The target was a DUF6979 family protein from Dickeya oryzae, or possibly one domain of it: MDYGKIAVSVVEKYKPGQDIRQCWECELVGVTDKESSIKKSCPLSAFLGLCEDGYIKGIPKGKYTKSYKNKKYAVVTADIVLASDNINHDPDMLWQKIKEYIPDRCDTPNSQVNIVLALKEASFLQKPE

The starting design was a 63-residue minibinder: MSEERKKEYDALDVRYAALYQYAKDYLRKVLDGGLKNEKSRKKGRRLWRRASRMEKELERLAQ

The site was largely helical. Target Tyr68, Lys71 and Lys72 led into a nonpolar patch of Val75, Val76 and Tyr101, bordered by Asp53, Asp79 and the loop from Ile102 to Asp104. The binder laid two helices across it. All structures and effects on binding were computed rather than measured, and reflect a prediction model's judgment of the interface.

The first step, Y9F/K24A, altered the binder's first helix, where Tyr9 grazed target Tyr68, and Lys24 paired with target Asp53 and lay against Val75. The mutations appeared to compromise predicted binding and were dropped. Ala24 only brushed target Asp79. Losing the lysine's salt bridge was the likeliest cost, although binder Asp32 gained one with target Lys127.

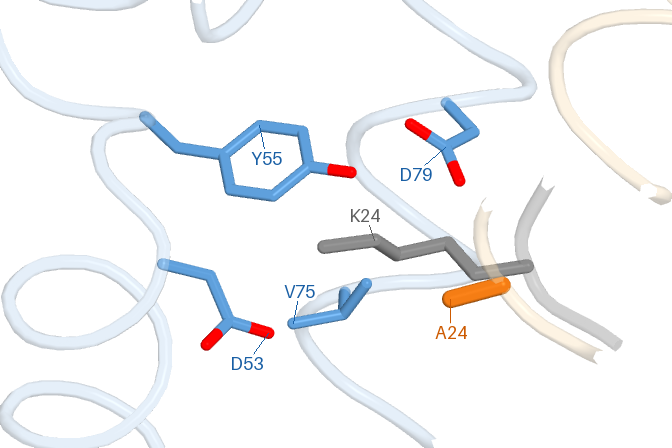
K24A is shown near target Asp53 and Val75, with the old side chain gray, the new one orange and target residues blue. Throughout, dashed lines are the polar contacts of just the one model drawn; the text goes by what most predictions agree on, which may be fewer bonds.

Y20D/L31K/R45Y/W48Y involved both helices. On the first, Tyr20 hydrogen-bonded to target Asp53, and Leu31 touched Asp79, Ile80 and Tyr101. On the second, Arg45 rested on target Glu100, Tyr101 and Pro103, and Trp48 covered Lys72, Val76 and Ile102. The set was predicted to strongly disfavor complex formation, and no reliable pose emerged. A carboxylate near Asp53 and reduced nonpolar packing were plausible causes.

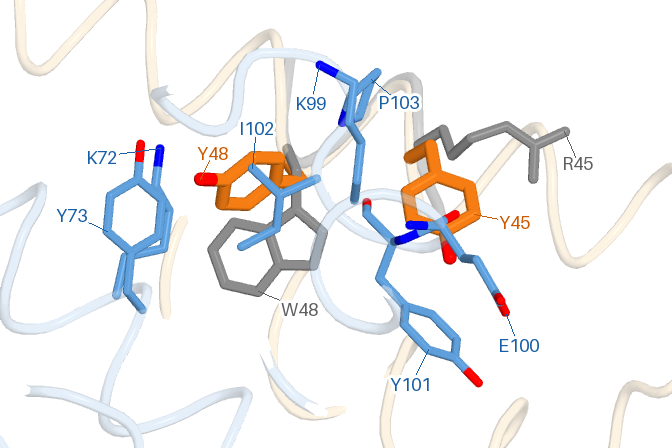
W48Y/R45Y is laid onto the earlier pose, near target Lys72, Tyr101, Ile102 and Pro103.

R28H/D32Y replaced first-helix residues that leaned on target Asp79 and skimmed Ala83, respectively. The change seemed to help in the model and became the baseline. His28 hydrogen-bonded to Asp79, while Tyr32 lay against target Ala83 and Lys127. A directed polar bond and a broad ring probably fitted this edge better, though their contributions were not separated.

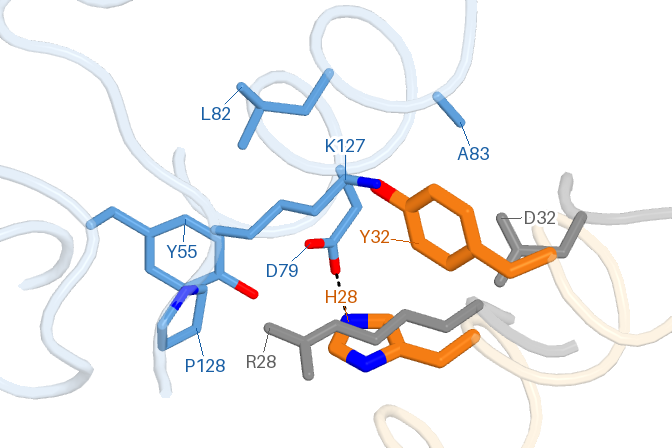
R28H/D32Y is shown with target Asp79, Ala83 and Lys127.

Y16M/Y20F changed Tyr16, which rested on target Tyr68, and Tyr20, which met Asp53 and Lys71. Predicted binding appeared to suffer greatly. Met16 kept its partner, but Phe20, lacking a hydroxyl, lost the bond to Asp53 and settled against target Tyr68 and Lys72. That lost anchor may have contributed.

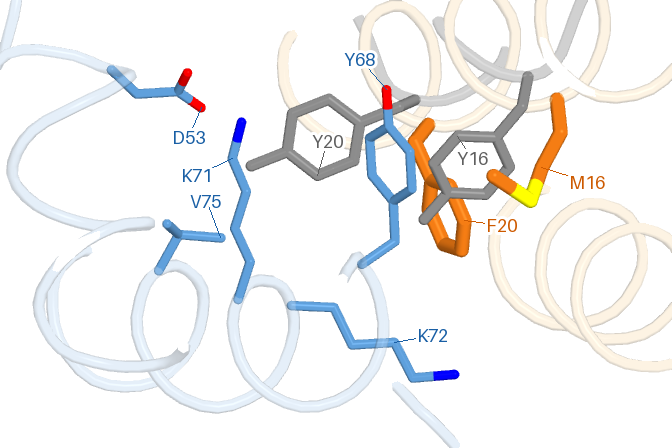
Y20F/Y16M is shown with target Asp53, Tyr68 and Lys72.

In D13W/Y20R/L27S/Y32M, Tyr20 and Tyr32 changed alongside Asp13, which hydrogen-bonded to target Tyr68, and Leu27, which sat on Val76, Asp79 and Tyr101. As modelled, complex formation was likely much less favorable. Trp13 and Ser27 made no lasting contact, and Arg20 left Asp53 for Tyr68. Met32 still packed, so the trouble probably lay earlier along the helix.

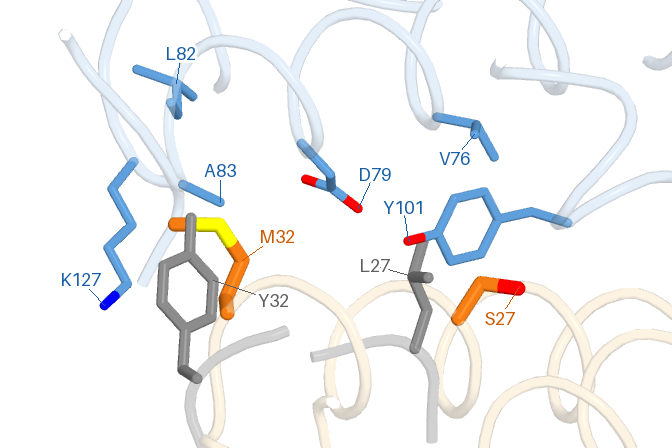
Y32M/L27S is shown with target Val76, Asp79, Ala83 and Tyr101.

V30I/K36R/R45Q/E55I combined two positions lacking stable contacts with Arg45, beside target Glu100, Tyr101 and Pro103, and Glu55, which touched Tyr68 and Lys69 and formed a salt bridge with Lys72. The change seemed to help predicted binding, and all four mutations joined the baseline. Gln45 hydrogen-bonded to the Glu100 backbone, and Ile55 kept the glutamate's three neighbors. Lysines have long hydrocarbon stems, so nonpolar packing may have compensated for the ion pair, but no mutation could be credited alone.

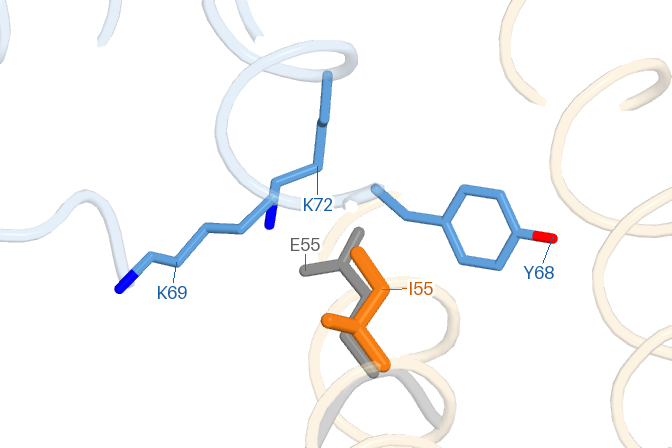
E55I is shown with target Tyr68, Lys69 and Lys72.

Y20F/Q45D/S52R/I55E altered Tyr20, the new Gln45 and Ile55, and Ser52, which hydrogen-bonded to target Lys72 and Asp104. It appeared to compromise computed binding severely. The bonds to target Asp53 and Glu100 vanished, and Arg52 approached the like charge of target Lys69. These costs apparently outweighed any benefit from Glu55's restored salt bridge.

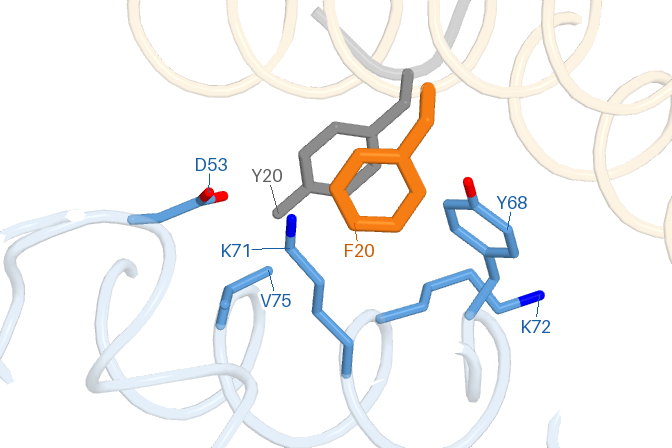
Y20F is shown with target Asp53, Lys71, Lys72 and Val75.

Y16H/R41M replaced the ring on target Tyr68 and a second-helix arginine that just reached Glu100. It likely left modelled complex formation about the same, and the baseline stood. His16 still met Tyr68, and Met41 lay against target Glu100 and Tyr101. Binder Arg36 also engaged that pair, while Ile55 lost target Lys72. The added contacts brought no evident net gain.

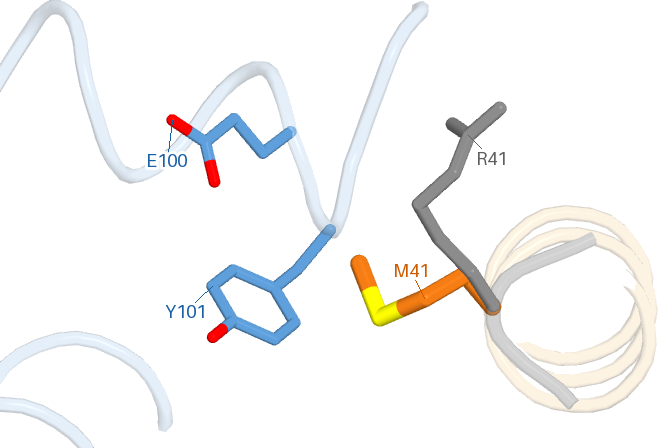
R41M is shown with target Glu100 and Tyr101.

Y9E/Y16H/I30V/W48N changed Tyr9 and Ile30, in glancing contact with target Lys66 and Tyr101, together with Tyr16 on Tyr68 and Trp48 on Lys72, Val76 and Ile102. The change seemed to hurt the prediction badly, leaving no dependable pose. Since His16 had been tolerated, suspicion fell mainly on Asn48, which was probably too small and polar to replace an indole.

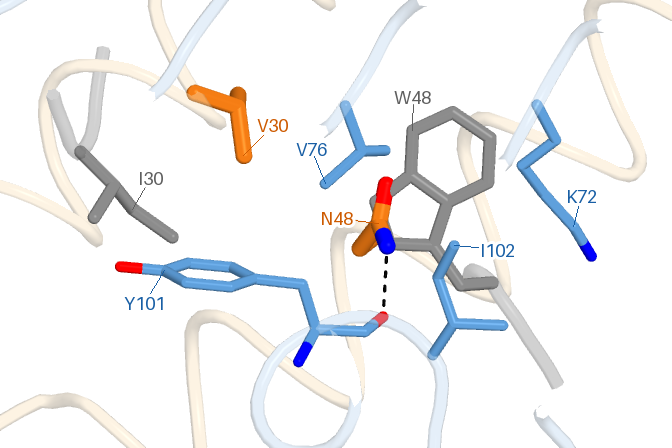
W48N/I30V is shown with target Lys72, Val76, Tyr101 and Ile102.

Y9R/Y20H/L27I/L58M replaced Tyr9 near target Lys66, Tyr20 at Asp53, Leu27 on the nonpolar patch and Leu58 on Tyr68. Predicted binding appeared to fall sharply. Yet His20 and Met58 kept their predecessors' contacts, and Arg9 bonded to the Lys66 backbone. Ile27 lost target Val76 and Asp79, perhaps because it branches closer to the backbone. A bond to Asp53 was evidently not enough.

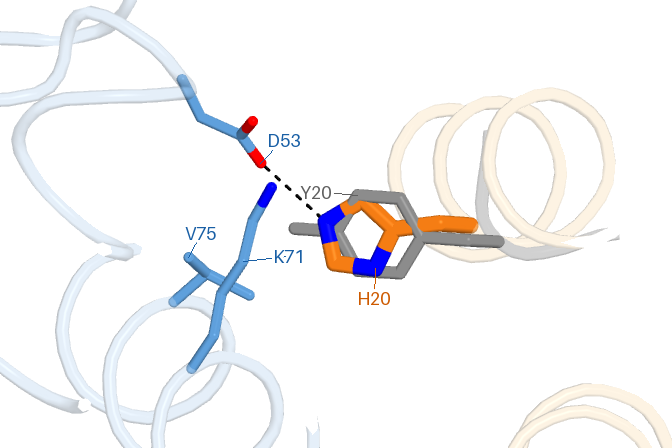
Y20H is shown with target Asp53, Lys71 and Val75.

Y20F/Y32E/R49K/I55K changed Tyr20 along with Tyr32, now bonded to the backbone of target Ala83, Arg49, at the fringe of Pro103 and Asp104, and Ile55, beside Lys69 and Lys72. The model indicated that this strongly disfavored complex formation and gave no trustworthy pose. Removing the hydroxyl at 20 and the ring at 32, and placing a lysine among lysines, could each have contributed.

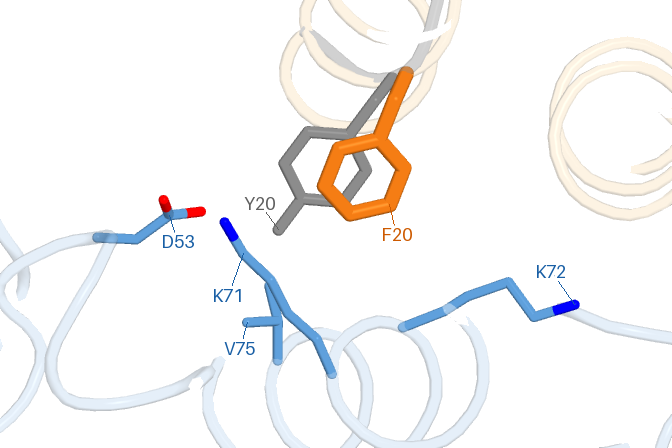
Y20F is laid onto the earlier pose, near target Asp53 and Lys71.

Y16H/A51V altered the neighbor of target Tyr68 and a second-helix alanine with no regular partner. The change seemed to do little to predicted binding and was not kept. His16 preserved the ring contact, and Val51 only grazed target Lys72, presumably too lightly to matter.

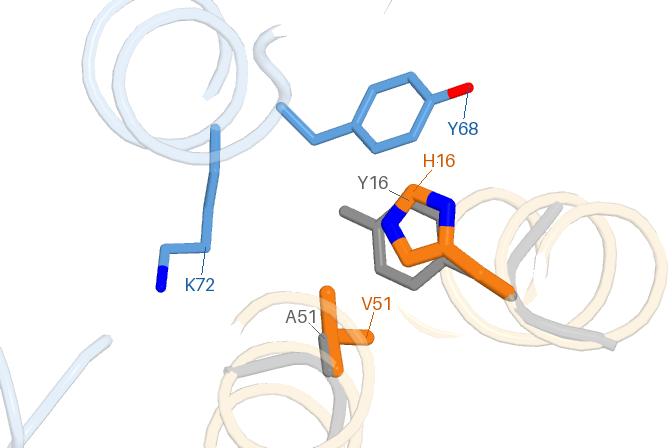
Y16H/A51V is shown with target Tyr68 and Lys72.

Y16H/K56R paired the same ring exchange with a mutation of Lys56, which had no persistent target contact. It appeared neutral in the model, and the baseline remained. His16 stayed on Tyr68, and Arg56 formed a salt bridge with target Asp104. Ion pairs at an interface's rim often yield little because water competes for both charges, which may have applied here.

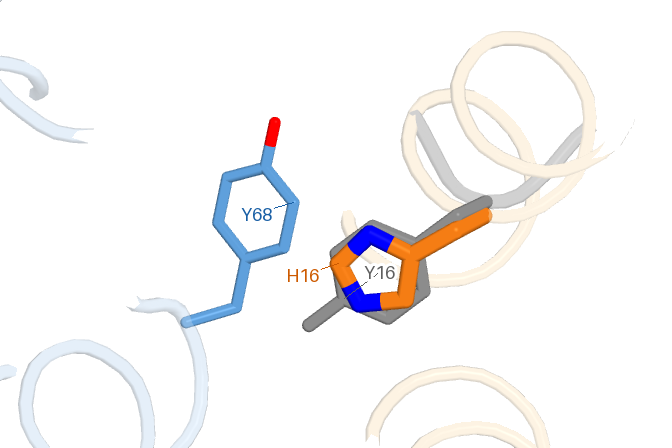
Y16H is shown with target Tyr68.

L27A/R41P/S52E/I55Y replaced Leu27 on the target's nonpolar patch, Arg41 near Glu100, Ser52 between Lys72 and Asp104, and Ile55 beside Tyr68. Complex formation was predicted to be far less favorable, with no convincing pose. Alanine probably left a gap, proline may have disturbed the second helix, and glutamate could have repelled Asp104.

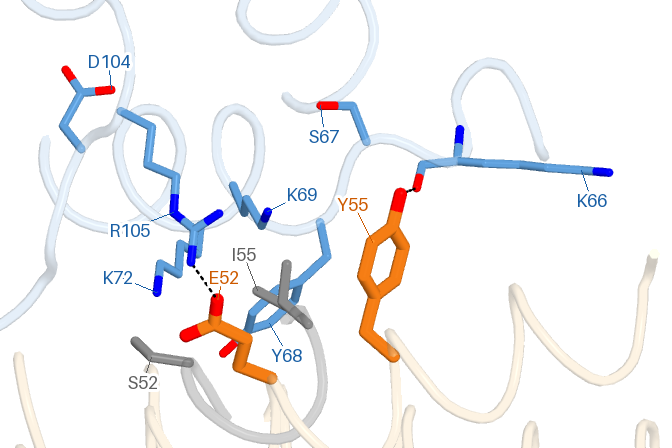
I55Y/S52E is shown with target Tyr68, Lys69, Lys72 and Asp104.

A17Y/K56R changed one residue on each helix, neither in steady touch with the target. It seemed to make no real difference to computed binding and was set aside. Tyr17 found no partner, while Arg56 again paired with target Asp104, supporting the view that this bridge added little.

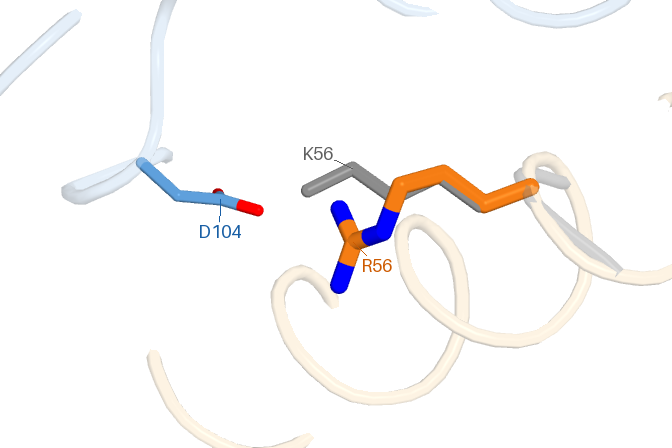
K56R is shown with target Asp104.

Y32M/S52K replaced the ring on target Ala83 and Lys127 and the serine linking Lys72 and Asp104. It appeared to weaken predicted binding greatly. Met32 scarcely reached Ala83, and Lys52 bonded to the Asp104 backbone but lost Lys72. Either loss might have been responsible. Like arginine earlier, lysine at 52 may have been too long and positive for a place near target lysines.

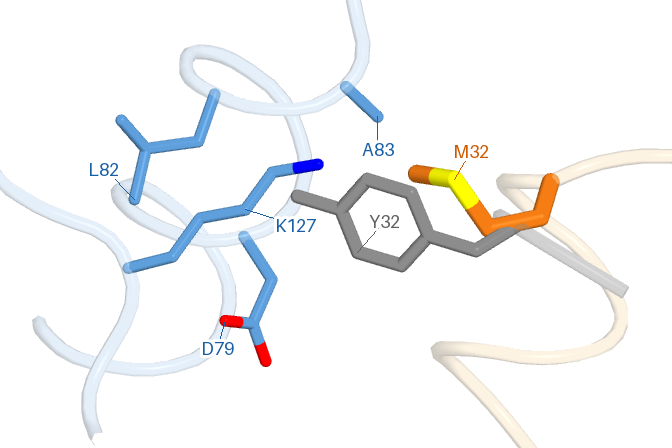
Y32M is shown with target Ala83 and Lys127.

K24R/R41D/W48F/L58A altered Lys24 at target Asp53 and Val75, Arg41 near Glu100, Trp48 over Val76 and Ile102, and Leu58 on Tyr68. By computation, it likely disfavored complex formation heavily, and the binder could not be placed with confidence. Smaller side chains at 48 and 58 may have buried too little surface, while Asp41 risked repelling Glu100.

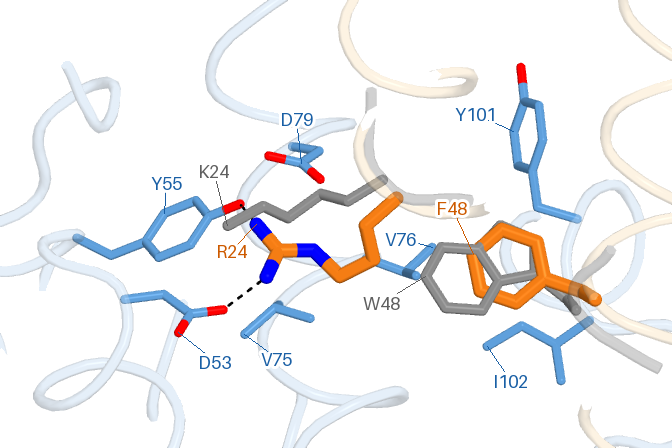
K24R/W48F is shown with target Asp53, Val75, Val76 and Ile102.

Y20R/K24R/Y32F/R49E changed both partners of target Asp53, the tyrosine bonded to Ala83 and the arginine skirting Asp104. The change seemed to hurt predicted binding severely, and the pose was uncertain. Two arginines a helical turn apart may have crowded and repelled each other, while Phe32 lacked a hydroxyl and Glu49 brought negative charge toward Asp104.

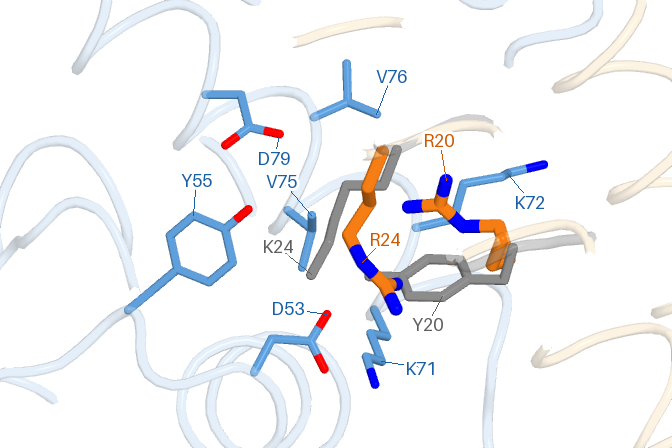
Y20R/K24R is laid onto the earlier pose, near target Asp53, Lys71 and Val75.

Y9F/Y16K/Y32S/E59K replaced Tyr9 and Glu59, which brushed target Lys66 and Lys69, as well as Tyr16 on Tyr68 and Tyr32 on Ala83 and Lys127. It appeared to compromise modelled binding greatly, with no reliable pose to inspect. Losing two contacting rings and adding positive charge near the target's lysines were both plausible reasons.

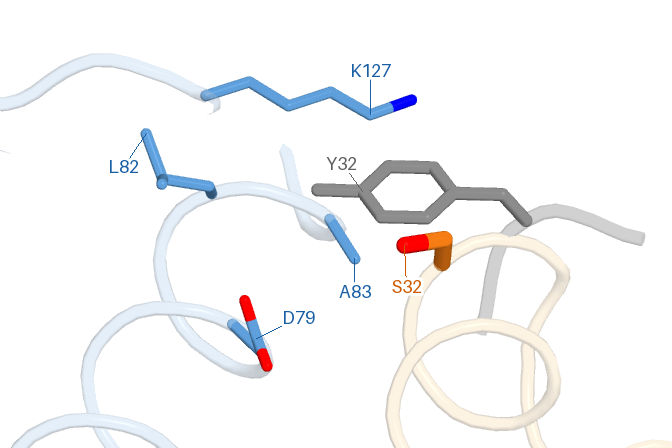
Y32S is laid onto the earlier pose, near target Ala83 and Lys127.

The best design carried R28H/V30I/D32Y/K36R/R45Q/E55I. Its interface was confidently modelled, and it was predicted to be far better than the start.

Its sequence was: MSEERKKEYDALDVRYAALYQYAKDYLHKILYGGLRNEKSRKKGQRLWRRASRMIKELERLAQ

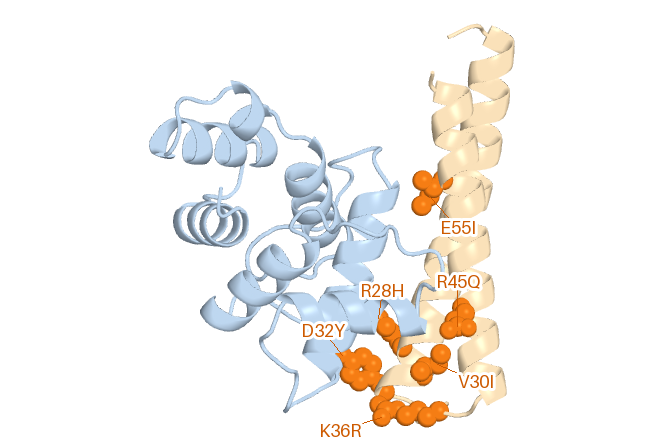
The whole final complex is shown with the target pale blue, the binder pale orange and the side chains that differ from the start as orange spheres.

On the binder's first helix, the predictions favored Tyr20 and Lys24 as a hydrogen-bond donor and a positive partner for target Asp53, with leucines at 27 and 31 over the surface around target Val76, Asp79 and Tyr101. They also favored His28 and Tyr32 together, offering a polar ring to target Asp79 and a broad one to Ala83 and Lys127. Binder Asp13, a ring at 16 and the second helix's Leu58 surrounded target Tyr68, with histidine serving about as well as tyrosine at 16.

Elsewhere on the second helix, the favored arrangement had a large aromatic Trp48 over target Lys72, Val76 and Ile102, a neutral Gln45 at the Glu100 backbone, a small polar Ser52 between Lys72 and Asp104, and a nonpolar Ile55 against Tyr68 and the neighboring lysines.

The predictions argued against replacing binder Tyr20, Lys24, Leu27, Tyr32, Trp48 or Ser52, and against adding positive charge near target Lys69 and Lys72, although each warning came from mutations made in combination. Extra contacts at the rim, such as those of binder Met41 and Arg56, brought no clear predicted advantage.